The target is a metalloregulator ArsR/SmtB family transcription factor from Actinomycetota.

Target sequence: MPENVERRPRRVGARSAPALAAEGRPQIHRVKAEFFRAIGHPVRVRILELLRDGERSVGDLQAALTIDSSGTSQHLGALRKQGLLESRREGTSVYYRVKDPRTFQLLEVARQILTGHFEDHQAILGELSRTEPSSPRGKDGK

Starting antibody Fv, with heavy (HC) and light (LC) chains each numbered sequentially: VH: QVQLQESGPGLVKPSQTLSLTCSFSGFSLSTSGVGVGWIRQPSGKGLEWLAHITNKDNKDYNPSLKSRLTISKDTSKNQVSLKITSVTAADTAVYFCAHLGAYPYQFQYWGQGTLVTVSS VL: DIQMTQSTSSLSASVGDRVTITCRASQSIGYDFNWYQQKPGKAVKLLIYYALLLQSGVPSRFSGSGSGTDYTLTISSLQQEDFATYFCQQGYDPPLTFGQGTKLEIK

The two are predicted to dock like this:
């Protein structure tokens, strides 16, 4: 059933802050671990990458991922629960975007770390190294 | 490669209607999440957003000029048009059209601009 | 309406300098913020979108920072070709609004 047309409210995320740990202090390593666990799935990394250039509808994401609607919704829900995505409704369509663009900076750092670890003669790593700035001259670290 | 080009009359007399056309290539207004906007810049002054139209024919107008503005698209011709009625000298400016990306609203690619002078 | 304020209208610097240009929004707009470069005789160019992300083809000496109401464009080592006027823009809600511009004059 279509919802009433919403006036332009702000986009809604899952939560603005995580619940704090016992003892009245945040257990930062536990909070960080749950955050990385939410990202640590190939489909969810793909979803974040597909959202780099702006919001996409659930249908567009579903088509690009070539998975069913139930699987797409589960992965989007997991990311939204951890505050990585926010959504808005327009008519019968739901659109998602990354709530904080620093998420993309994190993914880029991850790519750089992986490229540095695998710059030897492996085919995939060789192609990754060719799409990055070259290592400093005379010091390769490989 | 995305390209946009503005065309307009160059000179318009006060009280007349200014008509501008944006012709573009490298993208289509049938594509989801895409729009075209119009921005103007009077000589020596800043940028003023006028209006935009999206692939779904959603339109937004600068409220300070809303009663004088009409934006429309022709998807098959890859064109967007803007009309400004009842022009005055205050409408003398360089007019740009630009590719509009969705959320955040961003003007990713711009035309070179066309100067329109309102003078007797 | 959301007003965008660039407190400095003109800034002079030398090649090689680190330059910062600031912009303030009249209300919180999160990361829905962009930076543009305008050179005479050239099309306006998007530099930074979503406050922090570098547009394709833009040199890495450009970077954006900030969120909420306060934003900064940084040029880490100024080049001769960076002489231009820089505009901020809020992408949060129409009417879309720009700062008045900061003209960067090189030496």
């Amino acid at each position: 059933m279509p919802e009433n047309v919403e006036r332009r409210p702000r986009r809604v995320g899952a939560r603005s802050a995580p619940a704090l740990a016992a003892e009245g202090r945040p257990q930062i390593h536990r909070v960080k671990a749950e955050f990385f666990r939410a990202i640590g799935h190939p489909v969810r990394v793909r979803i974040l990458e597909l959202l780099r250039d702006g919001e996409r509808s659930v249908g567009d994401l579903q088509a690009a991922l070539t998975i069913d609607s139930s699987g797409t919704s589960q992965h989007l829900g997991a990311l939204r629960k951890q505050g990585l995505l926010e959504s808005r409704r327009e008519g019968t369509s739901v659109y998602y975007r990354v709530k904080d663009p620093r998420t993309f900076q994190l993914l880029e750092v991850a790519r750089q770390i992986l490229t540095g670890h695998f710059e030897d003669h492996q085919a995939i790593l060789g192609e990754l190294s060719r799409t990055e700035p070259s290592s400093p001259r005379g010091k390769d670290g490989k | 490669q995305v390209q946009l080009q503005e065309s307009g009359p160059g000179l318009v007399k006060p009280s007349q209607t200014l008509s501008l056309t944006c012709s573009f290539s490298g993208f289509s207004l049938s594509t989801s999440g895409v729009g075209v906007g119009w921005i103007r810049q009077p000589s020596g002054k800043g940028l003023e957003w006028l209006a935009h139209i999206t692939n779904k024919d959603n339109k937004d107008y600068n409220p300070s000029l809303k009663s004088r503005l009409t934006i429309s698209k022709d998807t098959s011709k890859n064109q967007v048009s803007l009309k400004i009625t009842s022009v005055t000298a205050a409408d003398t400016a360089v007019y740009f059209c630009a590719h509009l990306g969705a959320y955040p609203y961003q003007f990713q690619y711009w035309g070179q601009g066309t100067l329109v002078t309102v003078s007797s | 309406d959301i007003q965008m304020t660039q407190s400095t209208s003109s800034l002079s610097a030398s090649v090689g300098d680190r330059v910062t240009i600031t912009c303030r929004a009249s209300q919180s707009i999160g990361y829905d913020f962009n930076w543009y470069q305008q050179k005479p005789g050239k099309a306006v160019k998007l530099l930074i979108y979503y406050a922090l992300l570098l547009q394709s083809g833009v040199p890495s000496r450009f970077s954006g920072s900030g969120s909420g109401t306060d934003y900064t464009l940084t040029i880490s080592s100024l080049q001769q070709e960076d002489f231009a006027t820089y505009f901020c823009q809020q992408g949060y809600d129409p009417p879309l609004t720009f700062g008045q511009g900061t003209k960067l004059e090189i030496k």

All structures and binding outcomes here are computed predictions, not measurements.

## Trial 1: LC L52Y

Q: LC Leu52, in CDR-L2, rests against the target's Pro101 and Gln105. Is L52Y a help, a hindrance, or neither?

A: A large hindrance to predicted binding. The variant has no reliable pose, so its contacts are unknown. The ring may be too bulky here.

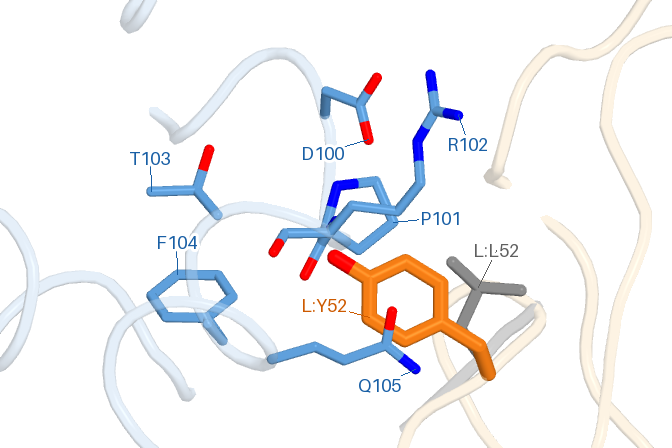
LC L52Y overlaid on the parent pose near target Pro101 and Gln105, with the old side chain gray, the new one orange and target residues blue. Only one of the repeated predictions is pictured each time, with dashes for its possible hydrogen bonds; the description keeps to bonds found in a majority of the models.

## Trial 2: LC L53F

Q: Neighboring LC Leu53 lies against the target's Pro101 and Phe104. Is L53F worth making?

A: Probably not; binding is predicted to fall sharply. No dependable complex emerges. Phenylalanine is also hydrophobic, so size or shape is the likelier problem.

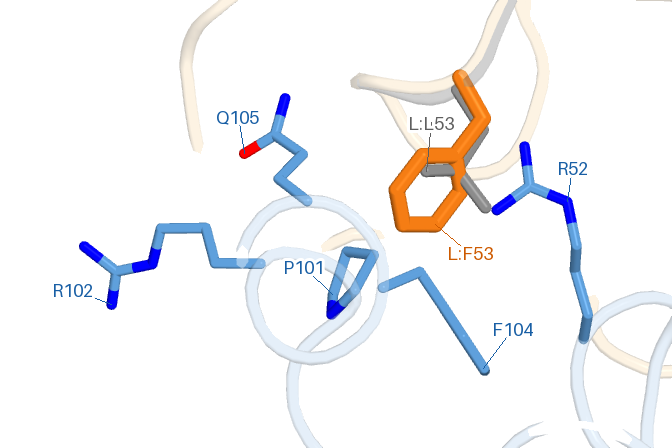
LC L53F overlaid on the parent pose near target Pro101 and Phe104.

## Trial 3: LC L52W

Q: LC L52W puts tryptophan where leucine meets the target's Pro101 and Gln105. Does it outperform the parent sequence?

A: No, it is predicted to underperform badly. The binder cannot be placed with confidence, again suggesting little room for an aromatic ring.

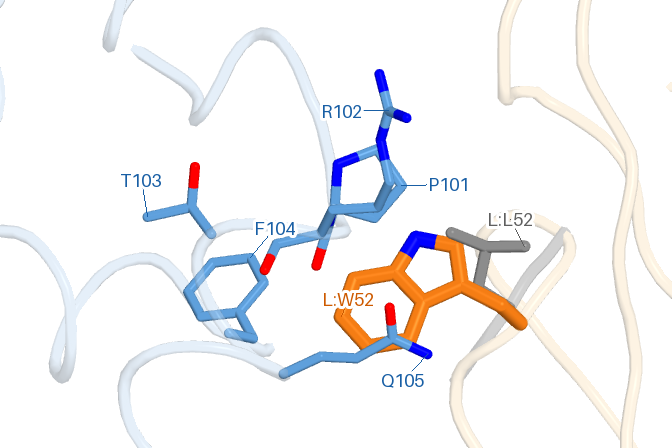
LC L52W overlaid on the parent pose near target Pro101 and Gln105.

## Trial 4: LC G30E

Q: LC Gly30, in CDR-L1, makes no consistent target contact. Does G30E weaken the interaction?

A: Yes, the predicted interaction is far weaker, and the pose becomes uncertain. Contacts do not explain this; the loop may need glycine's flexibility or tolerate the charge poorly.

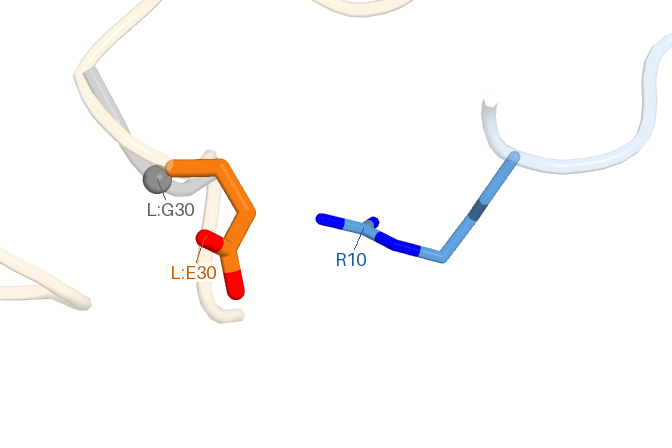
LC G30E overlaid on the parent pose near target Arg10.

## Trial 5: LC Y49Q

Q: Framework residue LC Tyr49 grazes the target's Arg52 and Asp53. Is Y49Q likely to reinforce the interaction?

A: No, predicted binding stays about the same. Glutamine hydrogen-bonds to target Asp53 and the pose shifts, apparently with no net benefit. The parent sequence remains the starting design.

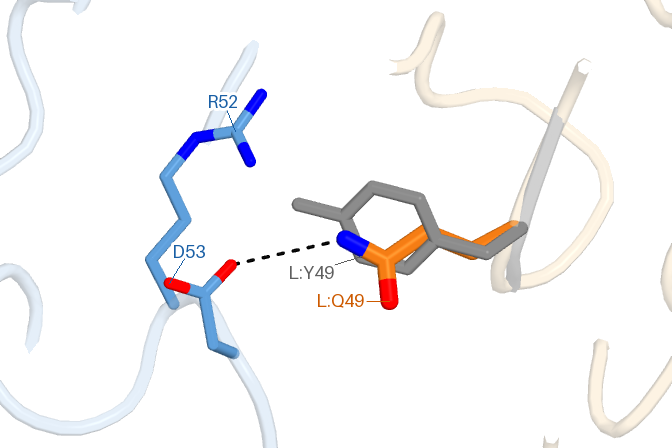
LC Y49Q with target Arg52 and Asp53.

## Trial 6: HC A102R

Q: HC Ala102, in CDR-H3, only brushes the target's Glu55. Does A102R help, hinder, or do neither?

A: It is predicted to help, and joins the parent sequence. Arginine lies against target Glu55. Its reach and opposite charge probably outweigh repulsion from nearby target Arg88.

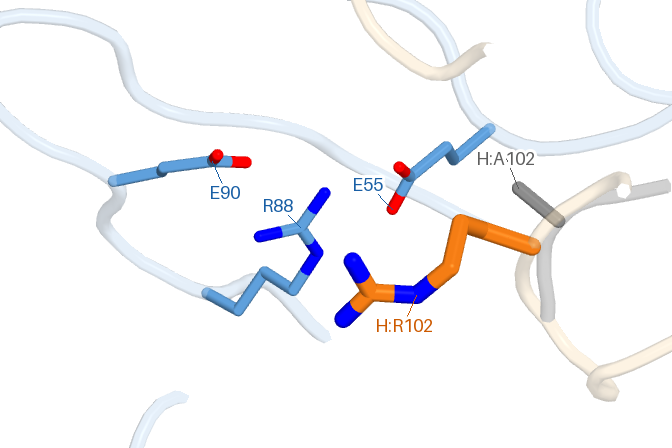
HC A102R with target Glu55, Arg88 and Glu90.

## Trial 7: HC Y103R

Q: HC Tyr103, next along the loop, contacts the target's Glu55, Arg88 and Arg97. Is Y103R worth it?

A: Probably, yes. A gain in binding is predicted, and the mutation is kept. Arginine still touches target Glu55 and Arg88, and its backbone hydrogen-bonds to that of Glu55. LC Tyr50 loses its contact with target Arg97 and its bond to the target's Lys99 backbone. The new bond and attraction to Glu55 may offset these losses and the like charge of Arg88.

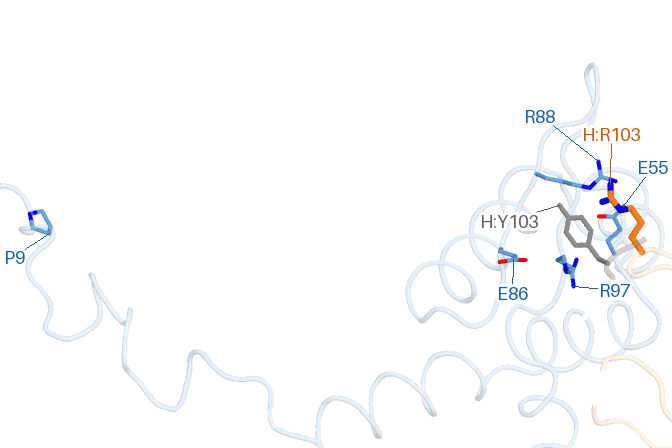
HC Y103R with target Glu55, Glu86, Arg88 and Arg97.

## Trial 8: LC L52N

Q: LC Leu52 now sits against the target's Pro101 and Arg102. Does L52N outperform the parent sequence?

A: No, it is predicted to fare far worse, with no trustworthy pose. Asparagine is near leucine's size but polar. Together with the aromatic variants, this suggests that both shape and hydrophobicity matter.

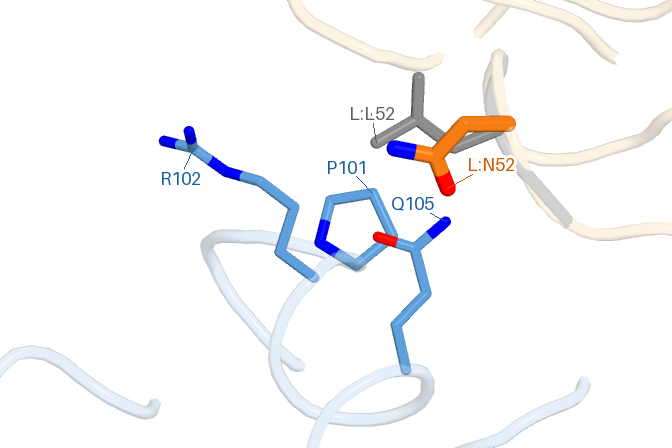
LC L52N overlaid on the parent pose near target Pro101, Arg102 and Gln105.

## Trial 9: LC Y31R

Q: LC Tyr31, in CDR-L1, leans on the target's Asp100 and Pro101. Does Y31R weaken the interaction?

A: Yes, the modelled interaction weakens. Arginine still touches target Pro101 and forms a salt bridge with Asp100, but approaches the target's Arg102. Elsewhere, HC Ser32 gains a bond to target Asp60, HC Arg103 meets target Arg97, and the backbone bond to target Glu55 passes from HC Arg103 to HC Arg102. Repulsion from target Arg102, or losing the ring, probably outweighs the gains.

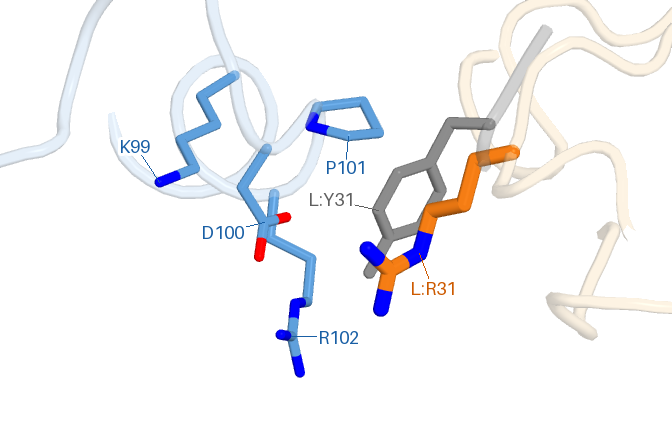
LC Y31R with target Asp100, Pro101 and Arg102.

## Trial 10: LC Y31D

Q: LC Y31D replaces the same ring, on the target's Asp100 and Pro101, with aspartate. Is it likely to reinforce the interaction?

A: No, it is expected to undermine it severely. No convincing pose is found. Aspartate offers little packing surface and may repel target Asp100.

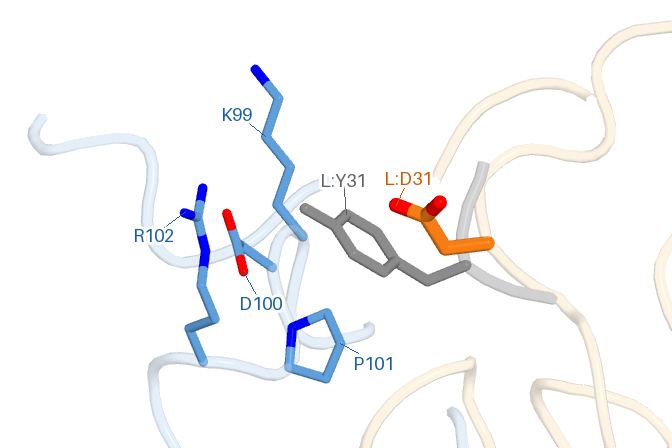
LC Y31D overlaid on the parent pose near target Asp100, Pro101 and Arg102.

## Trial 11: LC Y31F

Q: LC Y31F removes the hydroxyl from the ring touching the target's Asp100 and Pro101. A help, a hindrance, or neither?

A: Neither, really; predicted binding is on par. Phenylalanine keeps both contacts, suggesting that the ring matters more than the hydroxyl. The parent sequence retains tyrosine.

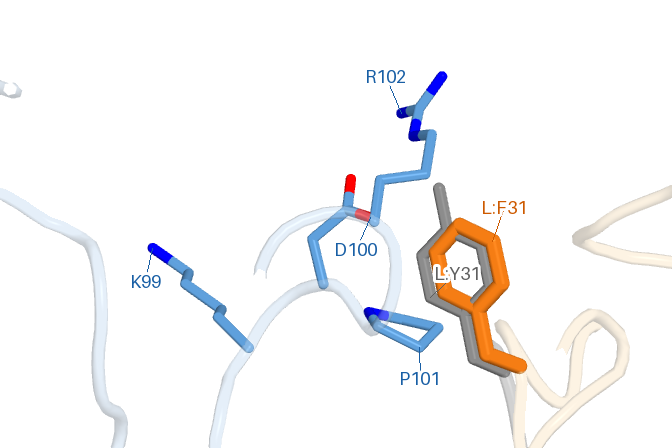
LC Y31F with target Asp100, Pro101 and Arg102.

## Trial 12: HC G101R

Q: HC Gly101, in CDR-H3, has no lasting contact with the target. Is G101R worthwhile?

A: Probably, yes. Binding is predicted to improve, and the mutation is carried forward. Arginine lies along target Asp53 and Gly54 and hydrogen-bonds to the target backbone at Gly54 and Glu55. HC Ser32 gains bonds to target Ser57 and Asp60, while HC Arg103 loses its backbone bond to target Glu55 and LC Tyr50 its bond to target Arg97. Engaging more of this acidic loop plausibly explains the gain.

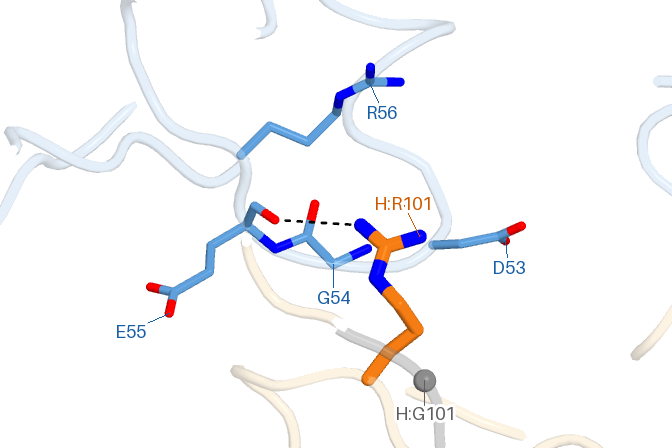
HC G101R with target Asp53, Gly54 and Glu55.

## Trial 13: HC Q106I

Q: HC Gln106, in CDR-H3, hydrogen-bonds to the backbone of the target's Asp53. Does Q106I outperform the parent sequence?

A: No, it is predicted to underperform. Isoleucine's side chain cannot form that bond and only skims Asp53. HC Arg101 loses hold of target Gly54, and LC Tyr50 trades a bond to the target's Lys99 backbone for one to Arg97. HC Arg103 regains its backbone bond to target Glu55, but this apparently does not compensate.

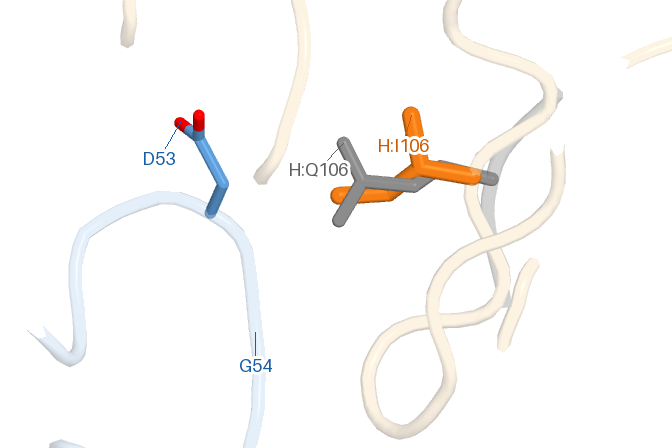
HC Q106I with target Asp53 and Gly54.

## Trial 14: LC L53D

Q: LC Leu53 nestles against the target's Pro101 and Phe104. Does L53D weaken the interaction?

A: Yes, predicted binding drops greatly. Aspartate touches target Phe104 but loses Pro101. HC Arg101 gains a salt bridge to target Asp53, while LC Tyr49 exchanges its bonds to target Arg52 and Asp53 for one to the Arg52 backbone. Placing a charge against a hydrophobic patch is the likely cost.

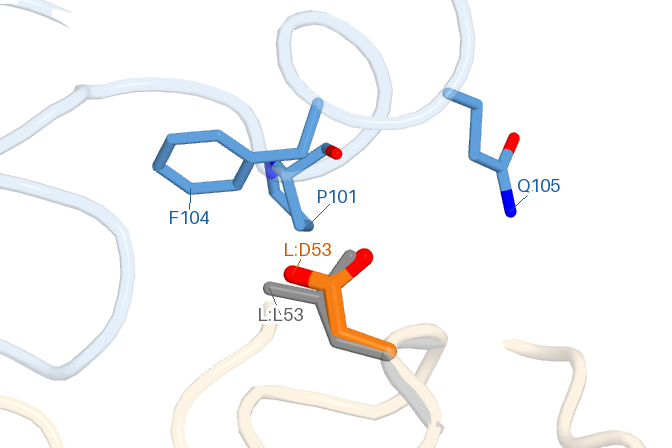
LC L53D with target Pro101 and Phe104, the parent binder overlaid on the new pose.

## What the predictions favor

The best design carries HC G101R + A102R + Y103R and is predicted to bind far better than the starting design, with a confident pose.

Final sequence: VH: QVQLQESGPGLVKPSQTLSLTCSFSGFSLSTSGVGVGWIRQPSGKGLEWLAHITNKDNKDYNPSLKSRLTISKDTSKNQVSLKITSVTAADTAVYFCAHLRRRPYQFQYWGQGTLVTVSS VL: DIQMTQSTSSLSASVGDRVTITCRASQSIGYDFNWYQQKPGKAVKLLIYYALLLQSGVPSRFSGSGSGTDYTLTISSLQQEDFATYFCQQGYDPPLTFGQGTKLEIK

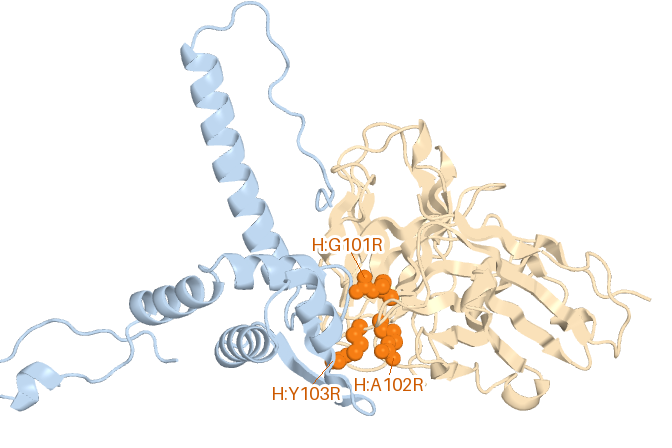
The whole final complex, with the target pale blue, the binder pale orange and the HC G101R + A102R + Y103R side chains as orange spheres.

The predictions favor arginines at HC 101 to 103, facing the target's acidic residues. In the final model, HC Arg101 bonds to the target backbone at Gly54 and Glu55. HC Arg102 forms salt bridges with target Glu55 and Glu90, and HC Arg103 with target Glu55 and Glu86. At HC 106, hydrogen-bonding glutamine is preferred to isoleucine.

Around the target's Pro101, they favor well-fitted nonpolar contact: leucines at LC 52 and 53, and tyrosine or phenylalanine at LC 31. They argue against aromatic rings at either leucine, asparagine at LC 52, aspartate at LC 53, glutamate in place of LC Gly30, and either charge at LC 31, even when it brings a salt bridge.